# Supplementary Note: Sequence changes in a nanobody against a STAS domain protein

The target is a STAS domain protein from Methanoregulaceae, and the binder is a nanobody.

Target sequence: MELQCENRGEIRVVRVSGRIDSSNADEFSRDIRRVITGGSRQLLLDFAGVPYINSAGLRAVLVAAKSLKMPGDRCVICGLSPEVKEIFELAGFMNILRTYPSVDDAITHW

Starting nanobody sequence: EVQLVESGGGLVQAGGSLRLSCVASGITVRNAFMAWYRQPPGNERDWVATILGGDIYYADSVKGRFTVSRDNAKNTLYLQMNSLEPEDTATYYCWDAKSGIWGQGTLVTVSS

The predicted pose of the binder on its target:
Amino acid sequence: MELQCENRGEIRVVRVSGRIDSSNADEFSRDIRRVITGGSRQLLLDFAGVPYINSAGLRAVLVAAKSLKMPGDRCVICGLSPEVKEIFELAGFMNILRTYPSVDDAITHW
Amino acid sequence: EVQLVESGGGLVQAGGSLRLSCVASGITVRNAFMAWYRQPPGNERDWVATILGGDIYYADSVKGRFTVSRDNAKNTLYLQMNSLEPEDTATYYCWDAKSGIWGQGTLVTVSS
Repeated sequence: MELQCENRGEIRVVRVSGRIDSSNADEFSRDIRRVITGGSRQLLLDFAGVPYINSAGLRAVLVAAKSLKMPGDRCVICGLSPEVKEIFELAGFMNILRTYPSVDDAITHW
Repeated sequence: EVQLVESGGGLVQAGGSLRLSCVASGITVRNAFMAWYRQPPGNERDWVATILGGDIYYADSVKGRFTVSRDNAKNTLYLQMNSLEPEDTATYYCWDAKSGIWGQGTLVTVSS
């Protein structure tokens, strides 16, 4: 699992590549925290490169999103594959987190 | 090996309260990632609430009326339901994200 970061204006876009599971969920959480402590408060997680996520991965996503607690902070998800979106739906995440189909859609509706 | 057993359902008048229990075995509710769902008669299962560690999220339709809590000593997840309305009539299920296991459900009927 790898992260690639870029900026679109004030929005920090983090492209996630690879599976997110029990073996790397803690690493994922720590990496996102480093992005946030580096000053990024407008965070877009692009999951287009994520073919699989389990409950440990879902936990890591929510923990990362919750670390953006200050007024005006945002953490938005995009690019969920049909399989990953189904897991998000089962866990209630479509009601907990804001999601969009793509990076461009998410930025348009920021 | 994972088992979730809901209880506490029954018939209640509108405006009343009930507390549902979900007793877990084979998993620990401490810091668990679990949810409550409900299935109204003749309808699909609807999300009610999710608990993940110390964070709890509610569906808009129940926010302010329902409260999720844990008793780690009894390995039990609770759903306190207040100000019940006829639209809350459903079979209520608990769900564990790690195992993917559902309980068998407990029926709540709210009469007007």

Every structure and every binding effect below is a computational prediction; no experimental measurement was used. Residues are numbered sequentially along each chain.

## Round 1: Phe33 to Val and Leu52 to Ala

Two mutations trim large hydrophobic side chains in the nanobody. Phe33, in CDR1, packs against Leu58, Ala91 and Phe93 of the target. Leu52, in CDR2, packs against the target's Arg59 and Leu62.

The pair is predicted to leave binding about unchanged, so the starting design remains the working design. Val33 now rests on target Arg59, and Ala52 keeps only Leu62. Elsewhere in the nanobody, Tyr37 and Trp102 both gain packing on target Leu90. These gains may offset what the smaller side chains give up.

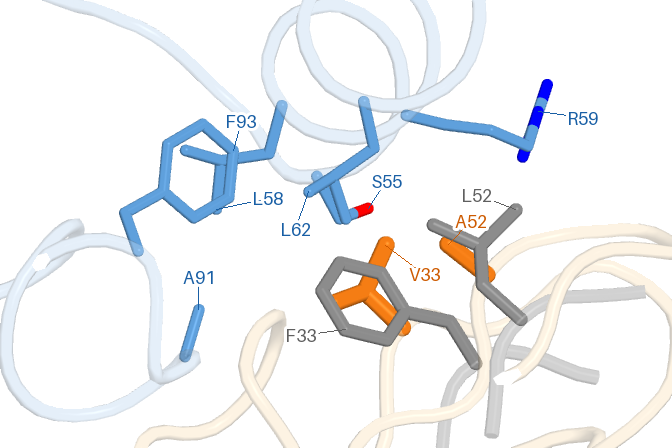
Close-up of Phe33 to Val and Leu52 to Ala, with the old side chains in gray, the new ones in orange and target residues Ser55, Leu58, Arg59, Leu62, Ala91 and Phe93 in blue. Throughout, dashed lines are the polar contacts of just the one model drawn; the text follows the consensus of the predictions, so the two can differ.

## Round 2: Phe33 to Val, Leu52 to Ala and Tyr57 to Ile

This round applies the same two mutations to the starting design and adds a third, Tyr57 to Ile. Tyr57 lies in CDR2, where it packs on the target's Leu62 and Ile96.

The triple mutant is much more likely to bind, by the model, and it becomes the working design. Ile57 keeps Leu62 and Ile96 and adds Phe93. Val33 now packs on target Ser55 and Arg59, and Ala52 on Arg59. Nearby, Thr50 gains packing on Ala91, Asp55 gains packing on Leu62, and the backbone of Ile56 hydrogen-bonds to Lys66, while Trp47 loses Ile96. Since the first two mutations together changed little, the gain appears to depend on Ile57. A compact, wholly nonpolar side chain probably suits this greasy part of the target better than tyrosine, which carries a polar hydroxyl.

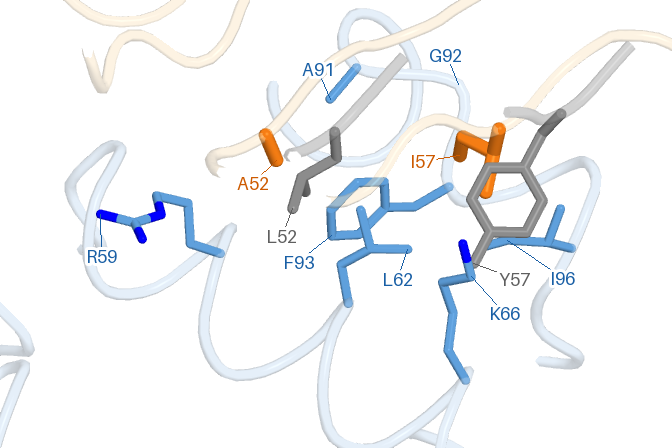
Close-up of Tyr57 to Ile and Leu52 to Ala, with target residues Arg59, Leu62, Lys66, Ala91, Gly92, Phe93 and Ile96.

## Round 3: Asn31 to Asp and Ile56 to Ser

Asn31, in CDR1, makes only slight contact with target Arg59. Ile56, in CDR2, reaches target Lys66 through a backbone hydrogen bond, so that link does not rely on its side chain.

Together the two mutations are predicted to boost binding, and both are carried forward. Asp31 now forms a backbone hydrogen bond to Arg59, while Ser56 keeps the backbone bond to Lys66. A negative charge at position 31 may also be drawn toward the positively charged arginine. The mutations were made together, so their separate shares are unknown.

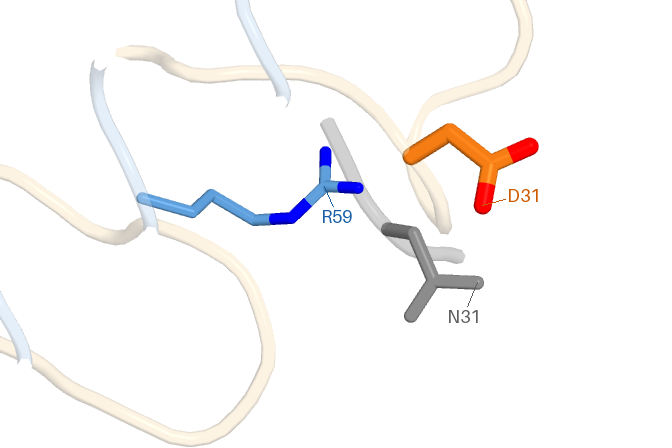
Close-up of Asn31 to Asp, with target residue Arg59.

## Round 4: Lys98 to Glu

This single mutation reverses a charge in CDR3. Lys98 sits near the target's Ser55 but has little contact with it.

The change is predicted to stabilize the complex, and Glu98 joins the working design. Its side chain hydrogen-bonds to Ser55, replacing a loose approach with a defined polar contact. With nothing else mutated, the benefit belongs to this substitution, and the new hydrogen bond is its likely source.

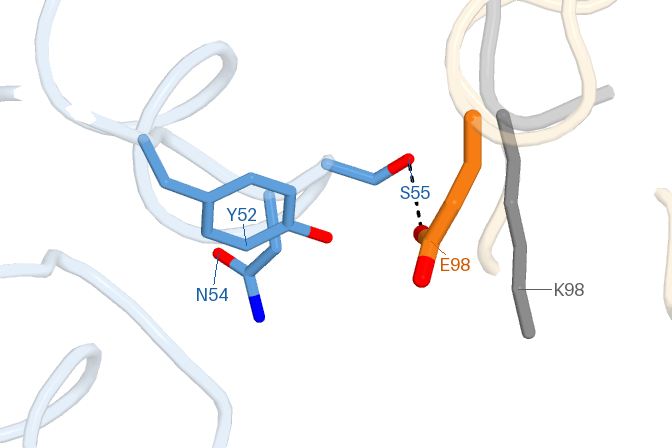
Close-up of Lys98 to Glu, with target residues Tyr52, Asn54 and Ser55.

## Round 5: Asp55 to Leu and Gly100 to Thr

Asp55, in CDR2, forms a salt bridge with target Lys66 and also packs on Lys66 and Leu62. Gly100, in CDR3, has no lasting contact with the target.

By the model, the double mutant is about as likely to bind as before, and the working design stands. Leu55 gives up the salt bridge but packs on Leu62, Val63 and Lys66, while Thr100 only grazes Ile87. The added hydrophobic contact may roughly repay the lost charge pairing.

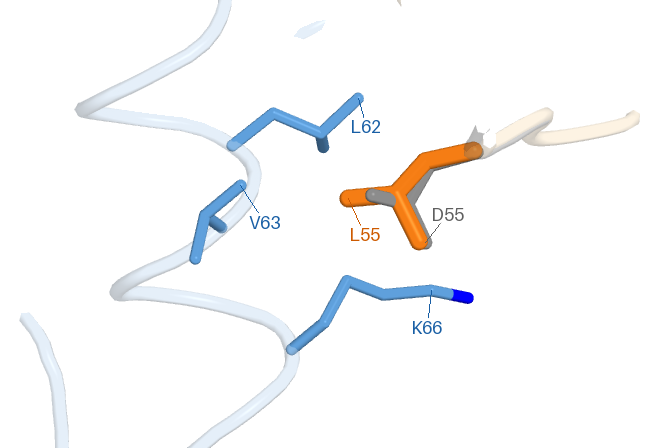
Close-up of Asp55 to Leu, with target residues Leu62, Val63 and Lys66.

## Round 6: Val33 to Leu, Ser56 to Arg and Trp95 to Phe

Val33 packs on the target's Ser55 and Leu58. Ser56 holds Lys66 by its backbone, and Trp95, in CDR3, lies against Leu90 and Ala91.

The combination is expected to hurt, and none of it is kept. Leu33 does reach Leu58, Ala91 and Phe93, and Glu98 picks up Tyr52 and Asn54. However, Phe95 retains only Leu90, Arg56 loses the backbone bond to Lys66, Asp31 loses its bond to Arg59, and Thr50 no longer packs on Ala91. Placing Arg56 near Lys66 brings two positive charges together, one plausible cost among three that cannot be separated.

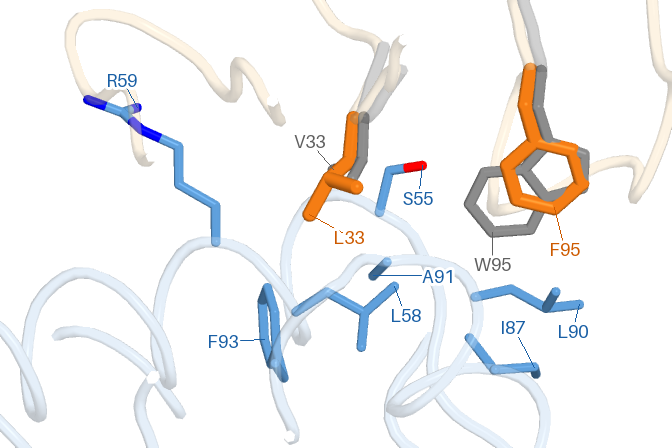
Close-up of Val33 to Leu and Trp95 to Phe, with target residues Ser55, Leu58, Arg59, Ile87, Leu90, Ala91 and Phe93.

## Round 7: Arg30 to Asp, Gly54 to Asp and Asp55 to Leu

Leucine at position 55 is tried again, now beside two new acidic residues. Neither Arg30 in CDR1 nor Gly54 in CDR2 has a stable contact with the target, whereas Asp55 has its salt bridge to Lys66 and its packing on Leu62.

Binding is predicted to stay essentially level, and the three mutations are set aside. Asp30 and Asp54 still make no stable contact. Leu55 again packs on Leu62, Val63 and Lys66 without the salt bridge, which fits the idea of an even exchange between charge and hydrophobic contact.

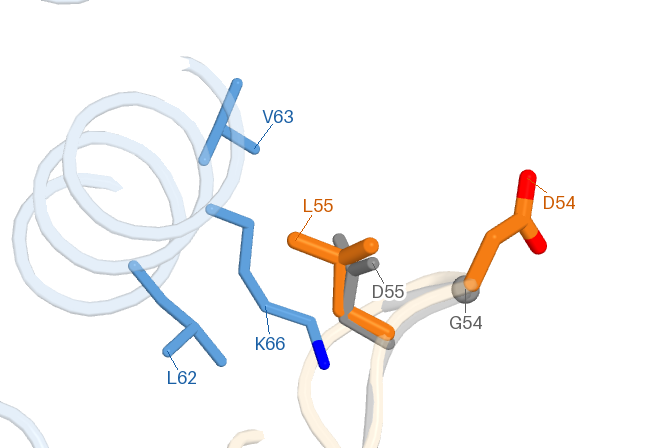
Close-up of Asp55 to Leu and Gly54 to Asp, with target residues Leu62, Val63 and Lys66.

## Round 8: Gly100 to Thr

Here the CDR3 mutation at position 100 is tested alone. Gly100 has no dependable contact with the target.

The model expects neither help nor harm, so glycine stays. Thr100 comes only lightly near Ile87, probably too little contact to matter.

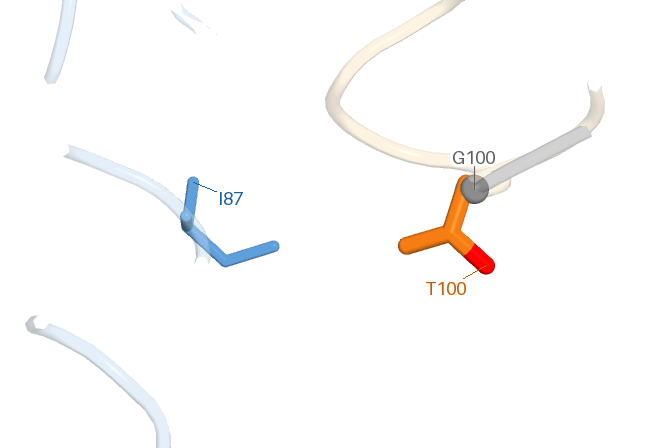
Close-up of Gly100 to Thr, with target residue Ile87.

## Round 9: Gly53 to Thr

Gly53, in CDR2, lies close to the target's Arg59 with only minor contact. Threonine adds a side chain with a hydroxyl group.

The mutant is predicted to bind more weakly, and the working design keeps Gly53. This happens even though Thr53 hydrogen-bonds to Arg59. Val33 loses its packing on Leu58, which may be part of the cost, but the contacts alone do not fully explain the result.

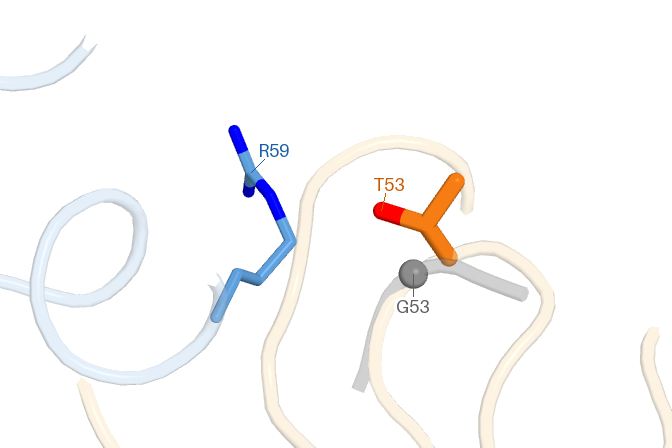
Close-up of Gly53 to Thr, with target residue Arg59.

## Round 10: Ala35 to Tyr, Gly53 to Asp and Trp95 to Tyr

Ala35, in CDR1, just reaches target Leu90, and Gly53 just reaches Arg59. Trp95 packs on Leu90 and Ala91.

Together these mutations are predicted to destabilize the complex severely, and all three are dropped. The model no longer settles on a reliable arrangement, so no new contacts can be described. Tyrosine is far larger than alanine, and position 35 may lack room for it, though the three effects cannot be told apart.

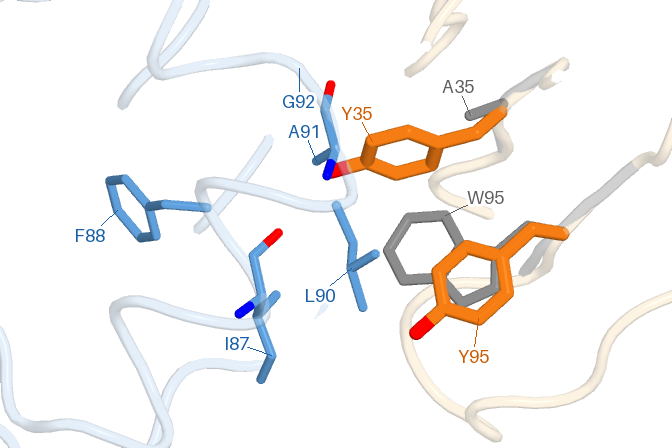
Close-up of Trp95 to Tyr and Ala35 to Tyr, with the variant laid onto the earlier design's pose and target residues Ile87, Phe88, Leu90, Ala91 and Gly92.

## Round 11: Ala32 to Val, Asp55 to Ser and Ile57 to Tyr

Ala32, in CDR1, has slight contact with target Arg59. Asp55 pairs with Lys66 and packs on Leu62, and Ile57 packs on Leu62, Phe93 and Ile96.

This set is less likely to bind, by the model, and is not adopted. Val32 shifts to a faint contact with Ser55. Ser55 of the nanobody hydrogen-bonds to Lys66 but loses Leu62, and Tyr57 loses Phe93. Val33 and Tyr37 form new hydrogen bonds to the target, yet Thr50 loses Ala91 and Ser56 loses its bond to Lys66. Exchanging a charged partner of Lys66 for a neutral one may contribute, although the mutations are not separated.

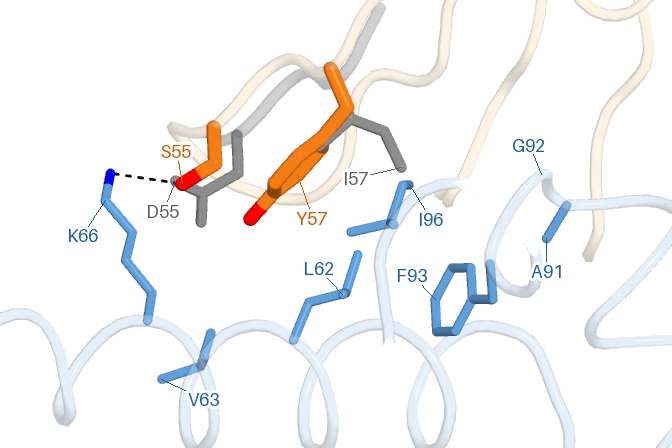
Close-up of Ile57 to Tyr and Asp55 to Ser, with target residues Leu62, Val63, Lys66, Ala91, Gly92, Phe93 and Ile96.

## Round 12: Val33 to Phe and Thr50 to Trp

The first mutation restores the phenylalanine of the starting design at a position where Val33 packs on the target's Ser55 and Leu58. The second replaces Thr50, in CDR2, whose side chain hydrogen-bonds to the backbone of Ala91 and packs on that residue.

The pair is predicted to diminish binding greatly, and the working design is unchanged. No trustworthy placement emerges from which to read contacts. Phe33 was tolerated in the starting design, so the bulk of Trp50 is the likelier problem, but neither mutation is tested alone here.

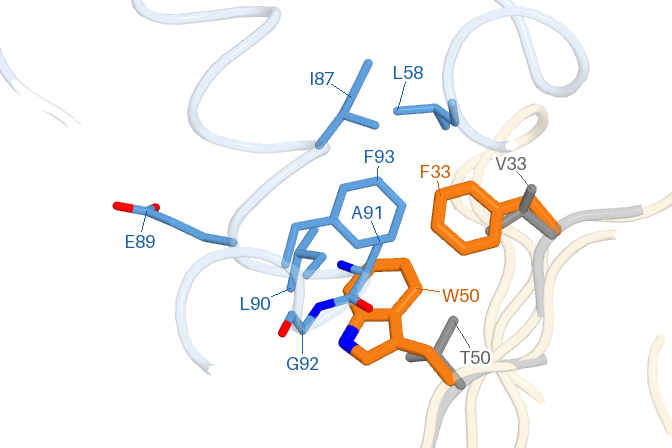
Close-up of Val33 to Phe and Thr50 to Trp, with the variant laid onto the earlier design's pose and target residues Leu58, Ile87, Glu89, Leu90, Ala91, Gly92 and Phe93.

## Round 13: Ala52 to Thr, Asp55 to Pro and Glu98 to Arg

Ala52 packs on target Arg59, Asp55 holds Lys66 and packs on Leu62, and Glu98 hydrogen-bonds to Ser55.

The triple mutant is predicted to bind far more weakly and is left behind. Thr52 actually gains Leu62, and Pro55 packs on Leu62, Val63 and Lys66. Against that, Arg98 has no stable contact, the salt bridge is gone, and Ser56 loses its bond to Lys66. Losing the polar contact at position 98 is a reasonable partial explanation, in keeping with the gain seen when glutamate was introduced.

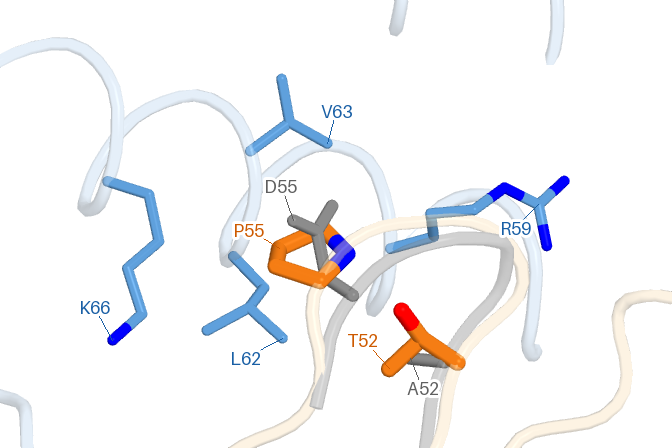
Close-up of Asp55 to Pro and Ala52 to Thr, with target residues Arg59, Leu62, Val63 and Lys66.

## Round 14: Trp95 to Ile, Ala97 to Trp and Glu98 to Tyr

All three mutations fall in CDR3. Trp95 packs on the target's Leu90 and Ala91, Ala97 lightly meets Leu58, and Glu98 hydrogen-bonds to Ser55.

The change is expected to hurt badly, and the loop is kept as it was. The predicted complex is too uncertain to assign new contacts. Tryptophan in place of the small Ala97 may simply be too bulky, but the three contributions remain tangled.

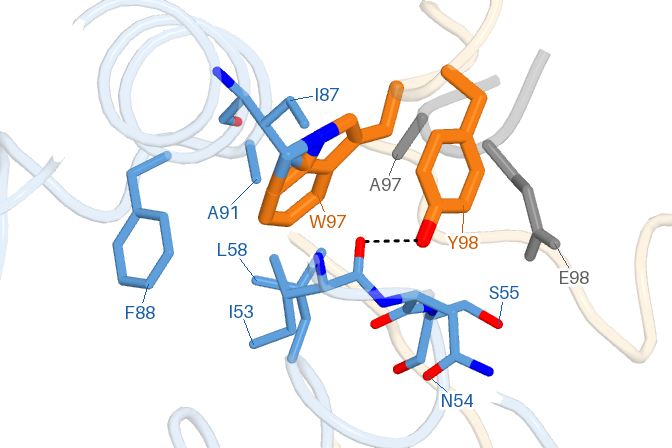
Close-up of Glu98 to Tyr and Ala97 to Trp, with target residues Ile53, Asn54, Ser55, Leu58, Ile87, Phe88 and Ala91.

## Round 15: Ala35 to Arg and Ala97 to Phe

Two small residues become large ones. Ala35 has marginal contact with target Leu90, and Ala97 with Leu58.

By the model, this nanobody is much less likely to bind, and both alanines are retained. Again the interface cannot be placed with confidence. Crowding is a plausible cause, since both new side chains are much larger, but the data do not show which matters more.

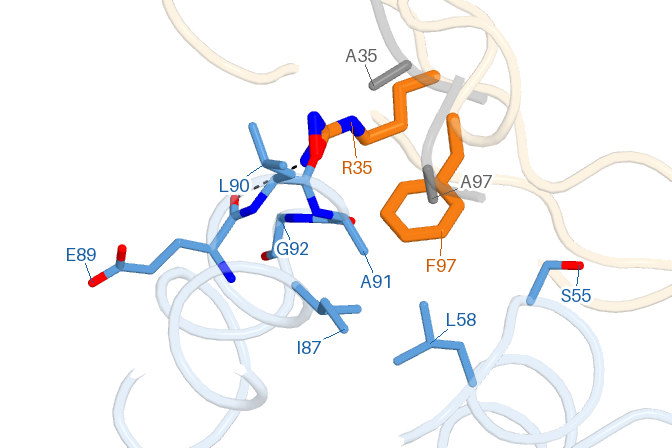
Close-up of Ala35 to Arg and Ala97 to Phe, with target residues Ser55, Leu58, Ile87, Glu89, Leu90, Ala91 and Gly92.

## Round 16: Ala35 to Lys, Asp55 to Ser and Ile57 to Lys

Ala35 sits at the edge of contact with Leu90, and Asp55 pairs with Lys66 while packing on Leu62. Ile57 lies against the hydrophobic Leu62, Phe93 and Ile96 of the target.

The trio is predicted to weaken binding drastically, and nothing is carried forward. No dependable pose remains. A charged lysine is a poor match for the nonpolar surroundings of position 57, a likely but unisolated part of the loss.

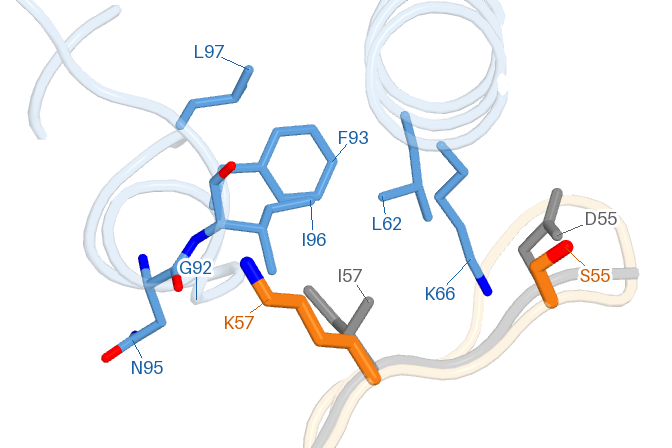
Close-up of Ile57 to Lys and Asp55 to Ser, with the variant laid onto the earlier design's pose and target residues Leu62, Lys66, Gly92, Phe93, Asn95, Ile96 and Leu97.

## Round 17: Thr50 to Tyr, Asp55 to Ile and Glu98 to His

Thr50 bonds to the backbone of Ala91 and packs there, Asp55 forms the salt bridge with Lys66, and Glu98 bonds to Ser55.

These mutations are predicted to destabilize the complex strongly, leaving the working design in place. The model gives no clear position for the new side chains. Tyrosine is much larger than threonine and may not fit at position 50, though changes at the other two sites could also contribute.

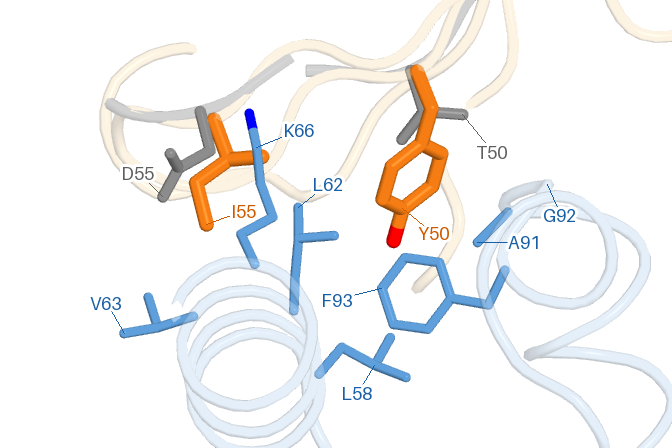
Close-up of Thr50 to Tyr and Asp55 to Ile, with the variant laid onto the earlier design's pose and target residues Leu58, Leu62, Val63, Lys66, Ala91, Gly92 and Phe93.

## Round 18: Ala52 to Glu and Asp55 to Trp

Ala52 packs on target Arg59, and its neighbor in CDR2, Asp55, pairs with Lys66 and packs on Leu62.

The double mutant is predicted to bind much more weakly and is rejected. Its contacts cannot be resolved. Glu52 might have been expected to attract Arg59, so charge at that position does not explain the loss. The bulk of Trp55 may contribute, but this remains uncertain.

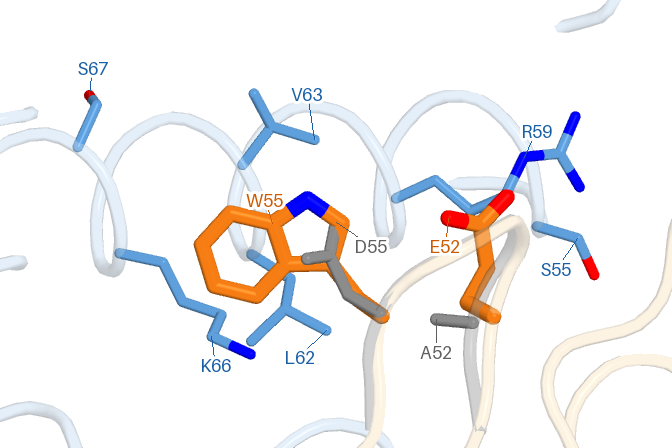
Close-up of Asp55 to Trp and Ala52 to Glu, with the variant laid onto the earlier design's pose and target residues Ser55, Arg59, Leu62, Val63, Lys66 and Ser67.

## Round 19: Asp31 to Ser, Asp55 to Arg and Ile57 to Leu

Asp31 hydrogen-bonds to target Arg59 through its backbone. Asp55 holds Lys66 by charge, and Ile57 packs on Leu62, Phe93 and Ile96.

The combination is predicted to diminish binding, and the working design is retained. Ser31 keeps the backbone bond and Leu57 keeps all three contacts. Arg55 packs on Leu62, Val63 and Lys66, but it sets a positive charge against the positive Lys66. That repulsion is a likely contributor, although the mutations were not tested separately.

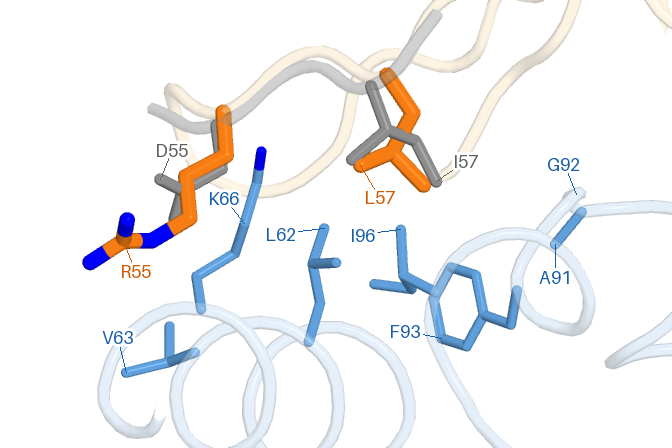
Close-up of Ile57 to Leu and Asp55 to Arg, with target residues Leu62, Val63, Lys66, Ala91, Gly92, Phe93 and Ile96.

## The best design

The best design overall is the one reached in round 4. It carries Asn31 to Asp, Phe33 to Val, Leu52 to Ala, Ile56 to Ser, Tyr57 to Ile and Lys98 to Glu, and is predicted to bind much more tightly than the starting nanobody.

Final nanobody sequence: EVQLVESGGGLVQAGGSLRLSCVASGITVRDAVMAWYRQPPGNERDWVATIAGGDSIYADSVKGRFTVSRDNAKNTLYLQMNSLEPEDTATYYCWDAESGIWGQGTLVTVSS

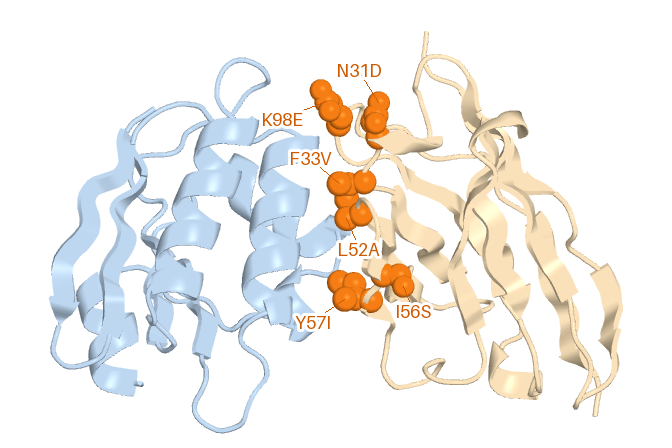
The whole final complex, with the target in pale blue, the nanobody in pale orange and the side chains that differ from the start shown as orange spheres.

## What this target wants from a binder

The predictions favor a compact hydrophobic residue at nanobody position 57, facing the target's Leu62, Phe93 and Ile96. Isoleucine has the clearest support; tyrosine is the weaker choice, and lysine appears only in a failed combination. Glutamate at position 98 is equally well supported, because it was tested alone and meets Ser55 with a hydrogen bond.

At position 55, aspartate pairs with Lys66, but leucine does about as well in two combinations, so the salt bridge is useful rather than essential. Arginine there is best avoided. Aspartate at 31 and serine at 56 are favored as a pair, with backbone bonds to Arg59 and Lys66.

Trp95 covers Leu90 and Ala91, and Thr50 bonds to the backbone of Ala91. Every replacement tried at either position belongs to a losing combination, so keeping both is prudent, though not proven necessary. The same caution applies to small residues at 35 and 97, where every larger side chain tried accompanies a large predicted loss. Valine at 33 and alanine at 52 work well alongside Ile57, but their own contributions are unresolved.

Glycine is preferred at 53, where threonine alone hurts despite a new hydrogen bond. Position 100 tolerates threonine without benefit. Overall, the predictions favor modest hydrophobic side chains over the greasy surface, acidic or polar groups near Ser55, Arg59 and Lys66, and restraint in adding bulk or positive charge.